The starting design is a 68-residue minibinder, two helices joined by a loop, modelled with its first helix lying against an XRE family transcriptional regulator from Clostridia. All structures and binding outcomes here are computed, and none comes from an experiment.

Target sequence: MHDRLKELRKSAHLSQKSLGNLIGISQQVVSRIERDSSTMTREHLELYADFFNVTTDYILGRSKAKRNLEEQRVLLDKLQEKYNLVQIFDILKEDYQEIVWDLMDVMAAKMEKSDEKE

Starting binder sequence: SEERERRKRQLRQVLYVLYKLRIRLEQGLEDERNPYAPFGTPEAIRALIDRIAEIIAPLEEELDRLEQ

Modelled complex:
Amino acid sequence: MHDRLKELRKSAHLSQKSLGNLIGISQQVVSRIERDSSTMTREHLELYADFFNVTTDYILGRSKAKRNLEEQRVLLDKLQEKYNLVQIFDILKEDYQEIVWDLMDVMAAKMEKSDEKE
Amino acid sequence: SEERERRKRQLRQVLYVLYKLRIRLEQGLEDERNPYAPFGTPEAIRALIDRIAEIIAPLEEELDRLEQ
Repeated sequence: MHDRLKELRKSAHLSQKSLGNLIGISQQVVSRIERDSSTMTREHLELYADFFNVTTDYILGRSKAKRNLEEQRVLLDKLQEKYNLVQIFDILKEDYQEIVWDLMDVMAAKMEKSDEKE
Repeated sequence: SEERERRKRQLRQVLYVLYKLRIRLEQGLEDERNPYAPFGTPEAIRALIDRIAEIIAPLEEELDRLEQ
């Protein structure tokens, strides 16, 4: 029973196709890995561990602990340093300016864009 | 077209970051120690998670259309 990969995907509300698009593998590979994790390469394992923020031991069923506490502290430090709540939106806006800003405006009921070419 | 492929790459990059961020925020709320206390209350962090999900939905719809 290889429920951990499927559980991780479903908990993130992702279809197999969407997950594959995000981490760079085909839907068919996602489906095959979920049916038989022995078909998973080391590269697949690392992609899943990084994307879902879990240890490889957790994915392989060798540990019940999803995360190493020290690794979680490092990630929290990076989030606090680089991406606090306000900075996260500002950074995304700068990197993918038109797409993110337009969508944020629509969803926040802010219809007017301030993105004139500088 | 090249413009279509560029937009698909942009959408994938944005979605990748948003999903990783949402997953990490949700994991932080599950932690007994509340490791995101410096970012705000659990309620504020949940509101950010919900807003991220609202941003994700239309981006995924556009990506699906471009892949048809």

On the binder's first helix, Tyr16, Tyr19 and Ile23 cover a hydrophobic patch formed by target Ala12, Leu14, Leu22, Phe51 and Phe52. Around it, binder Lys20 pairs with target Asp50, while binder Arg22, Arg24 and Gln27 hydrogen-bond to the target backbone. Glu67, on the binder's second helix, reaches target Lys17 and Asn21. Each step applies script-chosen edits to the best design so far and is judged against it.

Step 1 changes isoleucine 23 to valine, where the isoleucine rests against target Ala12, Phe51 and Phe52. Predicted affinity is greatly diminished, and the edit is dropped. The variant cannot be placed reliably, suggesting that even one carbon matters in filling this patch.

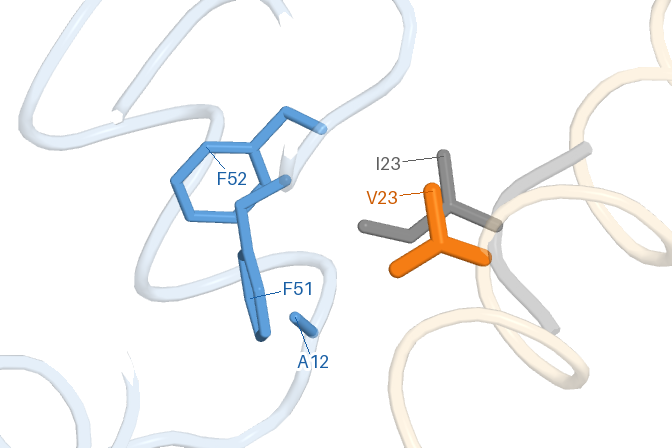
Isoleucine 23 to valine beside target Ala12, Phe51 and Phe52, with the old side chain gray, the new one orange and target residues blue. These views use one predicted model apiece and draw its polar contacts as dashes; the text follows the consensus of the predictions, so the two can differ.

Step 2 changes leucine 11, a first-helix residue without a steady partner, to phenylalanine, and isoleucine 23, on the hydrophobic patch, to leucine. This binder is predicted to bind far more loosely and is discarded. No dependable pose emerges. Isoleucine's branching may matter, but the two edits cannot be separated.

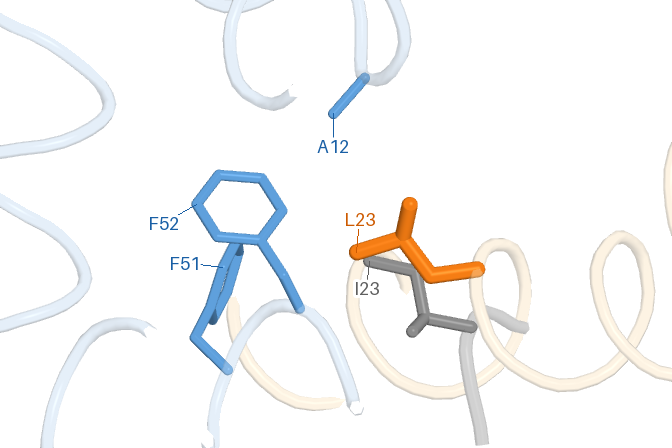
Isoleucine 23 to leucine beside target Ala12, Phe51 and Phe52.

Step 3 changes leucine 15, which grazes target Leu22, to phenylalanine, and arginine 51, without steady contact on the second helix, to tyrosine. The computed verdict is strongly unfavorable, and neither is kept. The binder's placement becomes uncertain, which the sparse original contacts do not explain.

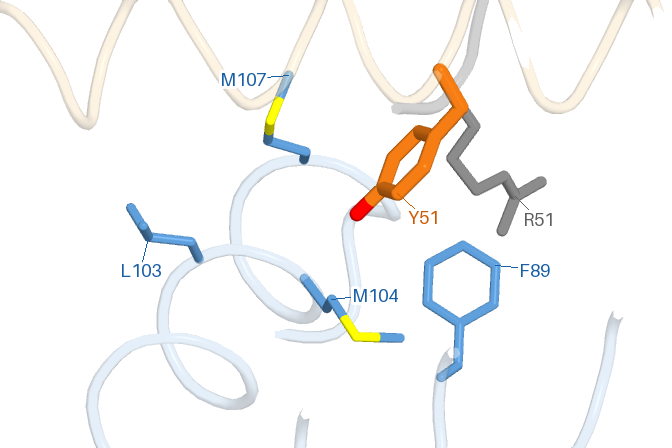
Arginine 51 to tyrosine, overlaid on the earlier design's pose, with target Phe89, Leu103, Met104 and Met107.

Step 4 changes arginine 33, a loop residue brushing target Leu69, to proline. The modelled hold is stronger, and the edit is carried forward. Proline also only brushes Leu69, but binder Asp31 now settles against that residue. Proline restricts the backbone and may steady a loop shape that suits the target.

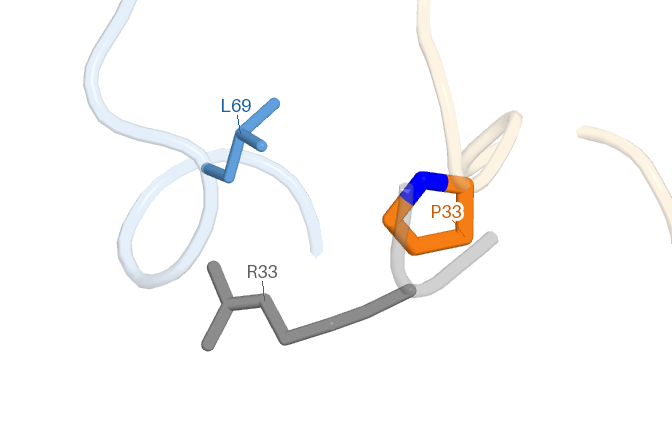
Arginine 33 to proline beside target Leu69.

Step 5 changes lysine 20 to tyrosine and leucine 59 to isoleucine. The lysine pairs with target Asp50 and lies against Phe51 and Tyr83; the leucine, on the second helix, meets target Leu92. Predicted affinity roughly matches the best design so far, which stands. Binder Ile59 keeps its partner, while Tyr20 moves to target Leu75 and Leu79, and binder Tyr16 loses its hydrogen bond to target Asp50. New hydrophobic packing may offset the lost polar contacts.

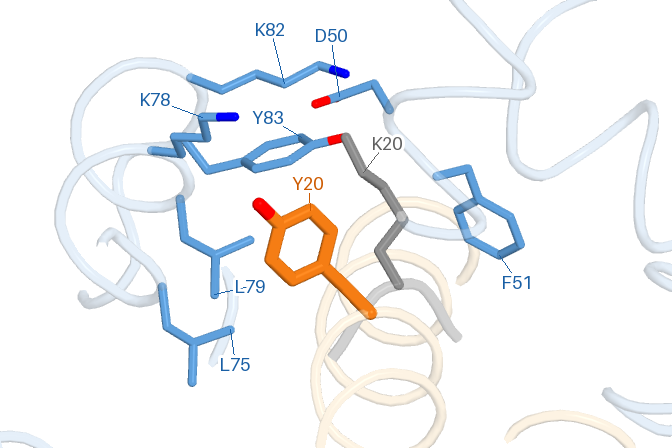
Lysine 20 to tyrosine among target Asp50, Phe51, Leu75, Leu79 and Tyr83.

Step 6 changes glutamine 27 to glutamate. The glutamine hydrogen-bonds to target Asn53 and the Phe52 backbone, and leans on Arg67. Carrying this edit, the binder is severely impaired in predicted binding, so glutamine stays. Glutamate forms a salt bridge with target Arg67, but both hydrogen bonds disappear and the pose moves. The site probably needs the hydrogen-bond donor that an amide has and a carboxylate lacks.

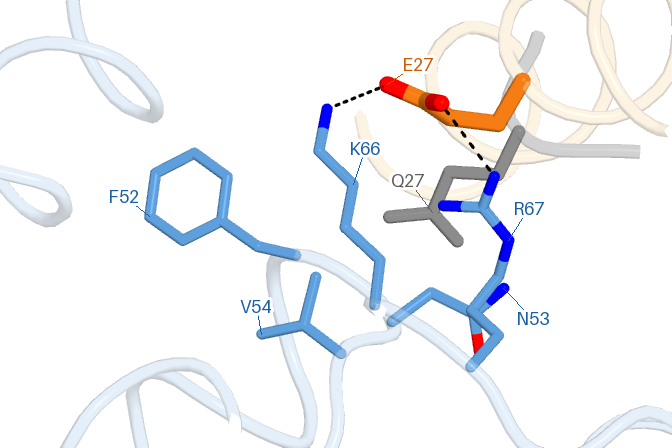
Glutamine 27 to glutamate near target Phe52, Asn53, Lys66 and Arg67.

Step 7 changes arginine 12 to isoleucine and valine 14 to isoleucine, both on the first helix. The arginine skims target Asn21 and Leu22, and the valine contacts target Ile91. Predicted affinity improves, and both edits are kept. In a shifted pose, binder Ile12 sits against target Asn21 and Leu22, and binder Ile14 against target Tyr96. The binder loop gains contacts with target Gln72 and Leu75 while losing others. Better nonpolar coverage may help, though neither edit can be credited alone.

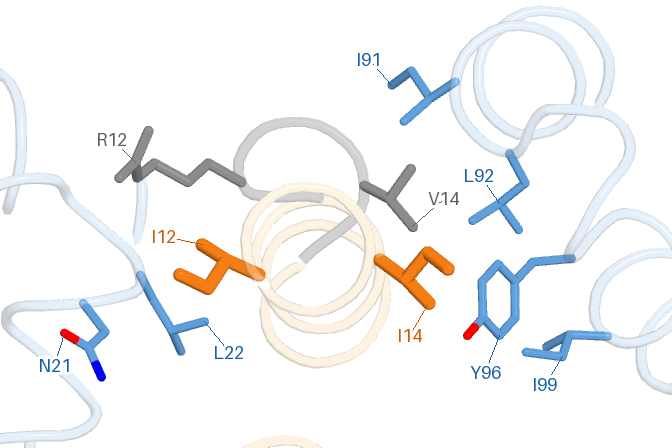
Arginine 12 to isoleucine and valine 14 to isoleucine, with target Asn21, Leu22, Ile91 and Tyr96.

Step 8 changes glutamine 27, now hydrogen-bonded to target Asn53, Arg67 and the Phe52 backbone, to asparagine. The variant is predicted to bind more tightly and becomes the best design so far. Asparagine keeps the backbone bond and still leans on Arg67. As the pose adjusts, binder Arg24 gains a salt bridge to target Asp50, and binder Glu30 to target Lys66 and Arg67. The shorter amide plausibly lets these charges approach while preserving the donor.

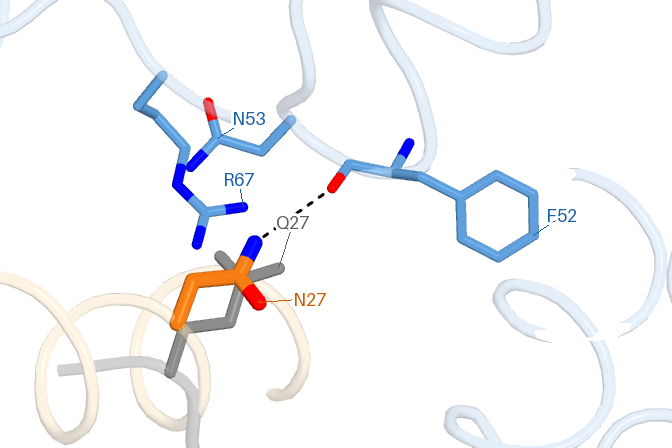
Glutamine 27 to asparagine beside target Phe52, Asn53 and Arg67.

Step 9 changes leucine 48, which just reaches target Trp101 from the second helix, to aspartate. The computed verdict is unfavorable, and leucine stays. Aspartate finds no lasting partner, the pose moves, and binder Pro33 and Pro35 lose packing in the target's Leu75 and Leu76 region. A charge here may disturb the binder's own packing and so displace its loop.

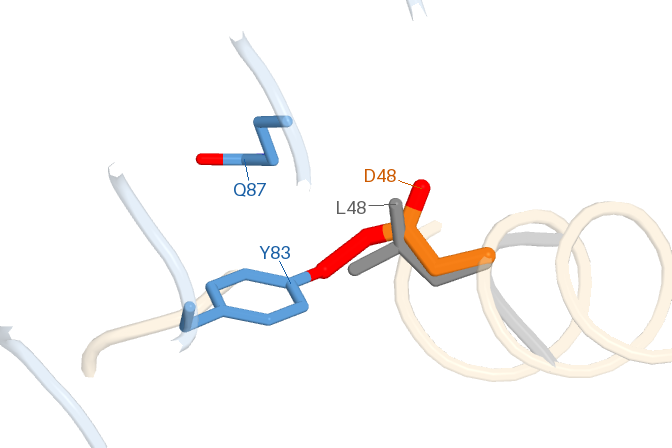
Leucine 48 to aspartate, with the old binder overlaid on the new pose, near target Tyr83 and Gln87.

Step 10 changes glutamate 3, unengaged at the start of the first helix, to methionine, and leucine 48, marginally touching target Trp101, to isoleucine. The modelled hold is essentially unchanged, and neither is adopted. Neither new side chain engages the target steadily, which probably explains the indifference.

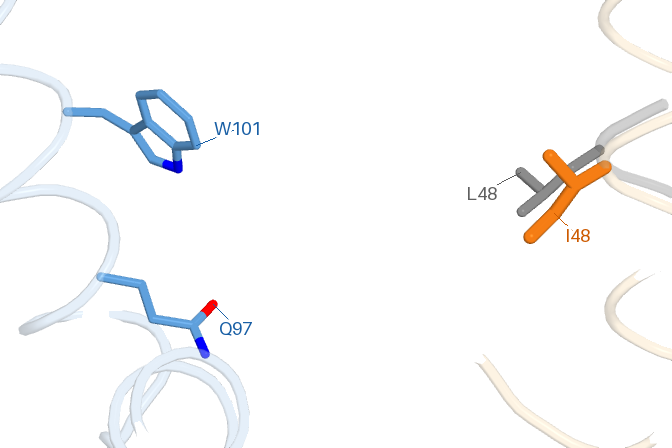
Leucine 48 to isoleucine near target Gln97 and Trp101.

Step 11 changes leucine 48 to isoleucine alone, at the same glancing contact with target Trp101. Predicted affinity is about level with the best design so far, which stands. The pose shifts, and isoleucine makes no steady contact. Set beside the aspartate result, this suggests that hydrophobic character matters here more than exact shape.

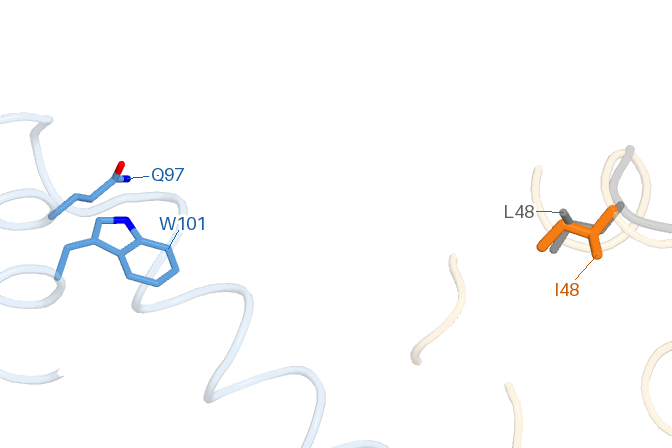
Leucine 48 to isoleucine as a single edit, near target Gln97 and Trp101.

Step 12 changes isoleucine 12, seated against target Asn21 and Leu22, to glutamate. With this edit the binder is impaired in predicted binding, and isoleucine stays. Glutamate only skims those residues, and the repositioned binder loses loop contacts with target Leu76, Leu79 and Tyr83. Like the original arginine, a charged side chain seems poorly suited to covering Leu22.

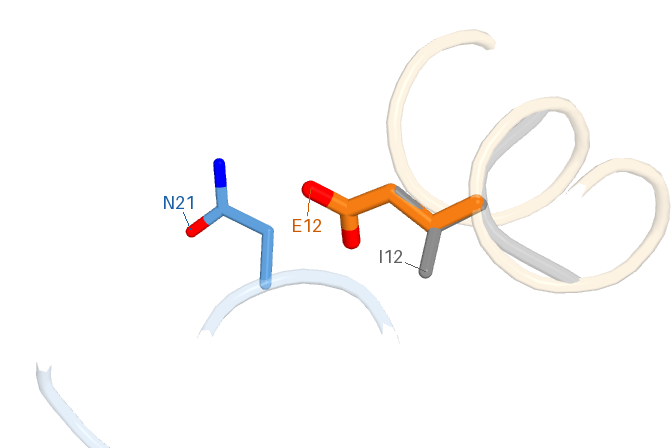
Isoleucine 12 to glutamate, with the old binder overlaid on the new pose, beside target Asn21.

Step 13 changes tyrosine 16 to valine and proline 38 to glutamine. The tyrosine covers target Leu22 and Phe51 and hydrogen-bonds to Asp50; the proline, in the loop, nestles among target Leu76, Leu79, Gln80 and Tyr83. Predicted affinity is diminished, and both are dropped. Valine keeps only Leu22, glutamine has no steady partner, and the pose shifts. Lost packing at either site could be responsible.

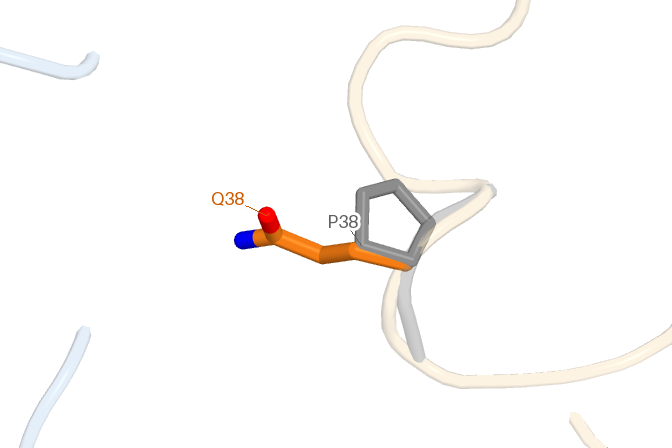
Proline 38 to glutamine, with the old binder overlaid on the new pose and no target residue near enough to draw.

Step 14 changes leucine 18, a first-helix residue grazing target Met104, to valine. The variant is expected to bind much like the best design so far and is not adopted. Valine has no steady contact, so the light touch on Met104 probably contributes little.

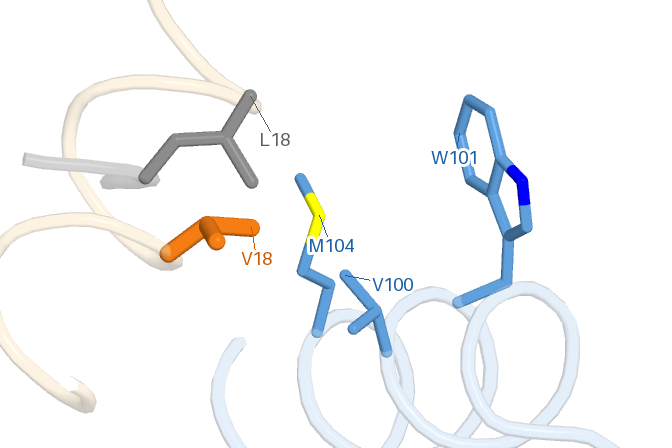
Leucine 18 to valine near target Val100, Trp101 and Met104.

Step 15 again changes isoleucine 23 to valine, with the isoleucine still against target Ala12, Phe51 and Phe52. The computed verdict is unfavorable, and isoleucine stays. This time a pose is available, in which valine reaches only Phe52, and binder Phe39 leaves target Tyr83. Valine appears too short to span the patch.

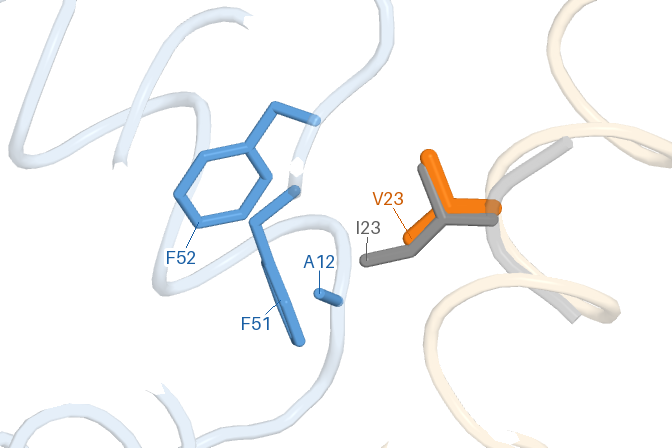
Isoleucine 23 to valine among target Ala12, Phe51 and Phe52.

Step 16 changes leucine 18, lightly touching target Met104, to phenylalanine, and aspartate 31 to isoleucine. From the loop, the aspartate forms a salt bridge with target Arg67 and a hydrogen bond with Gln72. The modelled hold is weaker, and neither is kept. Phenylalanine finds no steady partner, isoleucine merely rests on Gln72, and in the altered pose binder Asn27 loses its bond to the target backbone. Removing the aspartate's polar contacts is a plausible cause, though not an isolated one.

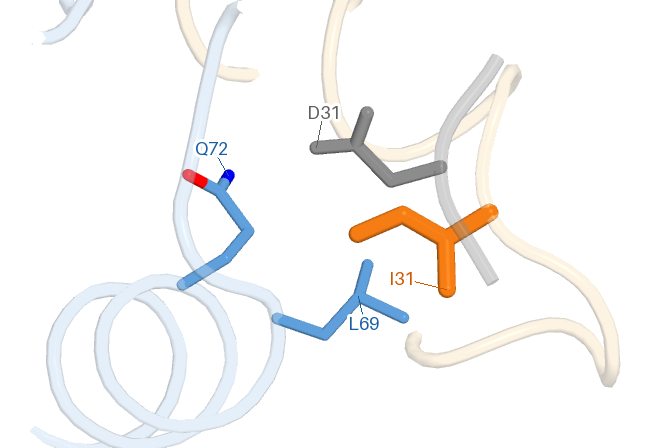
Aspartate 31 to isoleucine, with the old binder overlaid on the new pose, near target Leu69 and Gln72.

Step 17 changes tyrosine 16, which contacts target Leu22, Asp50 and Phe51, to lysine. Predicted affinity roughly matches the best design so far, so tyrosine stays. In a shifted pose, lysine contacts only Leu22, presumably through its aliphatic stem. The ring thus seems dispensable, hinting, without proof, that replacing binder Pro38 is the costlier edit in step 13.

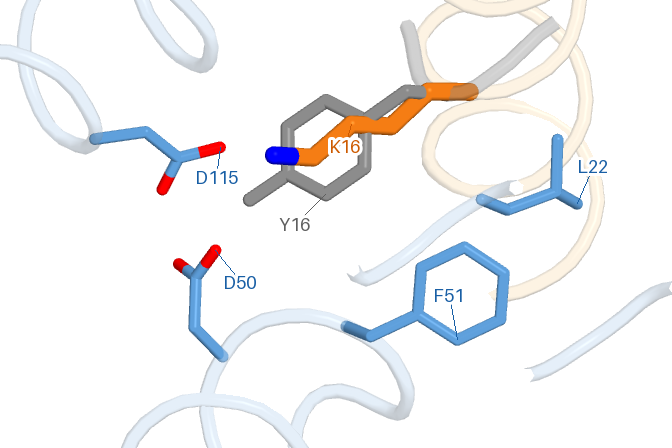
Tyrosine 16 to lysine among target Leu22, Asp50, Phe51 and Asp115.

Step 18 changes aspartate 31, the partner of target Arg67 and Gln72, to glutamate. Carrying it, the binder is greatly impaired in predicted binding, and aspartate stays. The salt bridge survives, but the Gln72 hydrogen bond is lost. The pose moves, binder Arg24 releases the target's Phe51 backbone, and binder Pro33 and Pro35 lose packing. The extra methylene probably pushes the loop out of register.

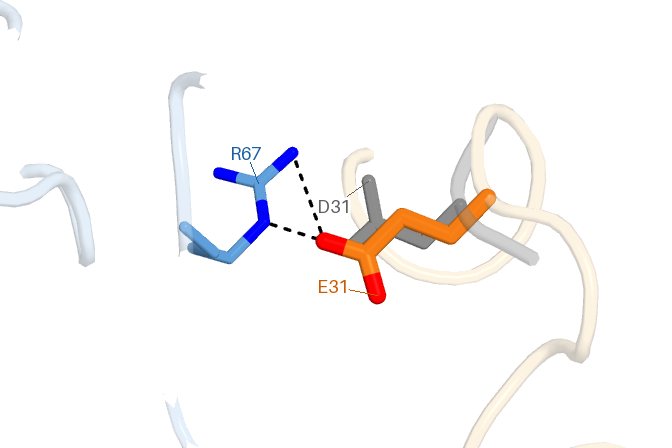
Aspartate 31 to glutamate, with the old binder overlaid on the new pose, beside target Arg67.

Step 19 changes leucine 18, at the edge of target Met104, to lysine, and tyrosine 19, lying on target Leu14, Leu22 and Phe51, to phenylalanine. Predicted affinity improves, and both are carried forward. Lysine makes no steady contact and phenylalanine keeps the same partners, so the contacts do not explain the gain. A ring without a hydroxyl may suit the nonpolar patch, or lysine may suit an exposed position.

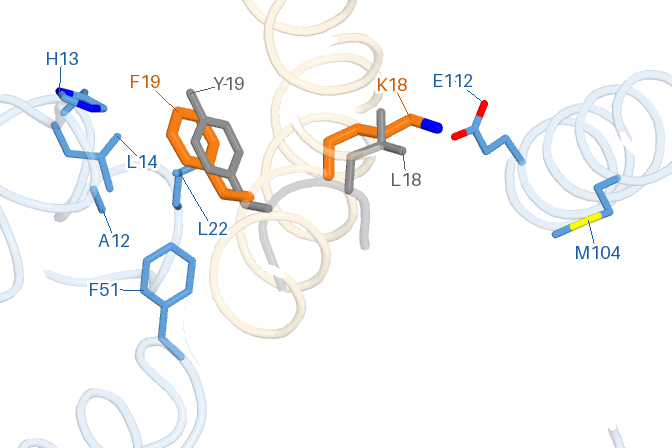
Leucine 18 to lysine and tyrosine 19 to phenylalanine, with target Leu14, Leu22, Phe51, Met104 and Glu112.

The best design overall carries Ile12, Ile14, Lys18, Phe19, Asn27 and Pro33. It is predicted to bind far better than the starting design, with a confidently modelled interface.

Final binder sequence: SEERERRKRQLIQILYVKFKLRIRLENGLEDEPNPYAPFGTPEAIRALIDRIAEIIAPLEEELDRLEQ

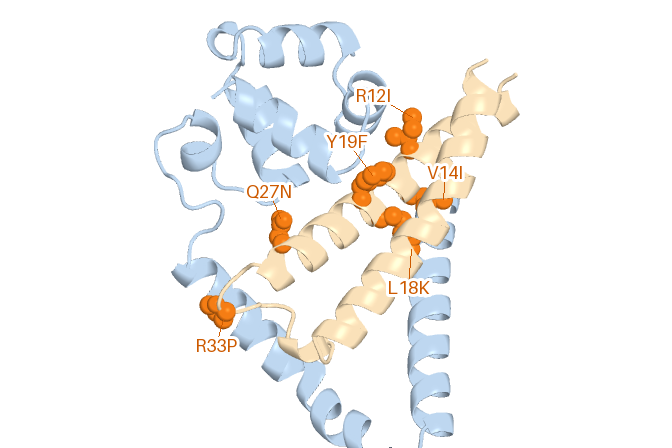
The whole final complex, with the target pale blue, the binder pale orange and side chains that differ from the start as orange spheres.

Against this target, the predictions favor a helix that covers the patch around target Leu22, Phe51 and Phe52 with nonpolar side chains: isoleucine at binder positions 12 and 23, and an aromatic ring at 19. At the rim, they favor a short amide at position 27 for the target's Phe52 backbone, basic residues facing target Asp50, and acidic residues at 30 and 31 near target Arg67, with aspartate preferred at 31. In the final model, binder Pro33, Pro35, Tyr36, Pro38 and Phe39 extend the interface along the target helix from Gln72 to Tyr83.

Binder positions 16, 18 and 20 appear more tolerant, and position 48 accepts leucine or isoleucine. The predictions disfavor shortening Ile23, lengthening Asp31, placing an acid at 12, 27 or 48 and, less certainly, replacing Pro38. Where a binder residue hydrogen-bonds to the target at 27 or 31, they favor the matching donor or reach over a complementary charge alone.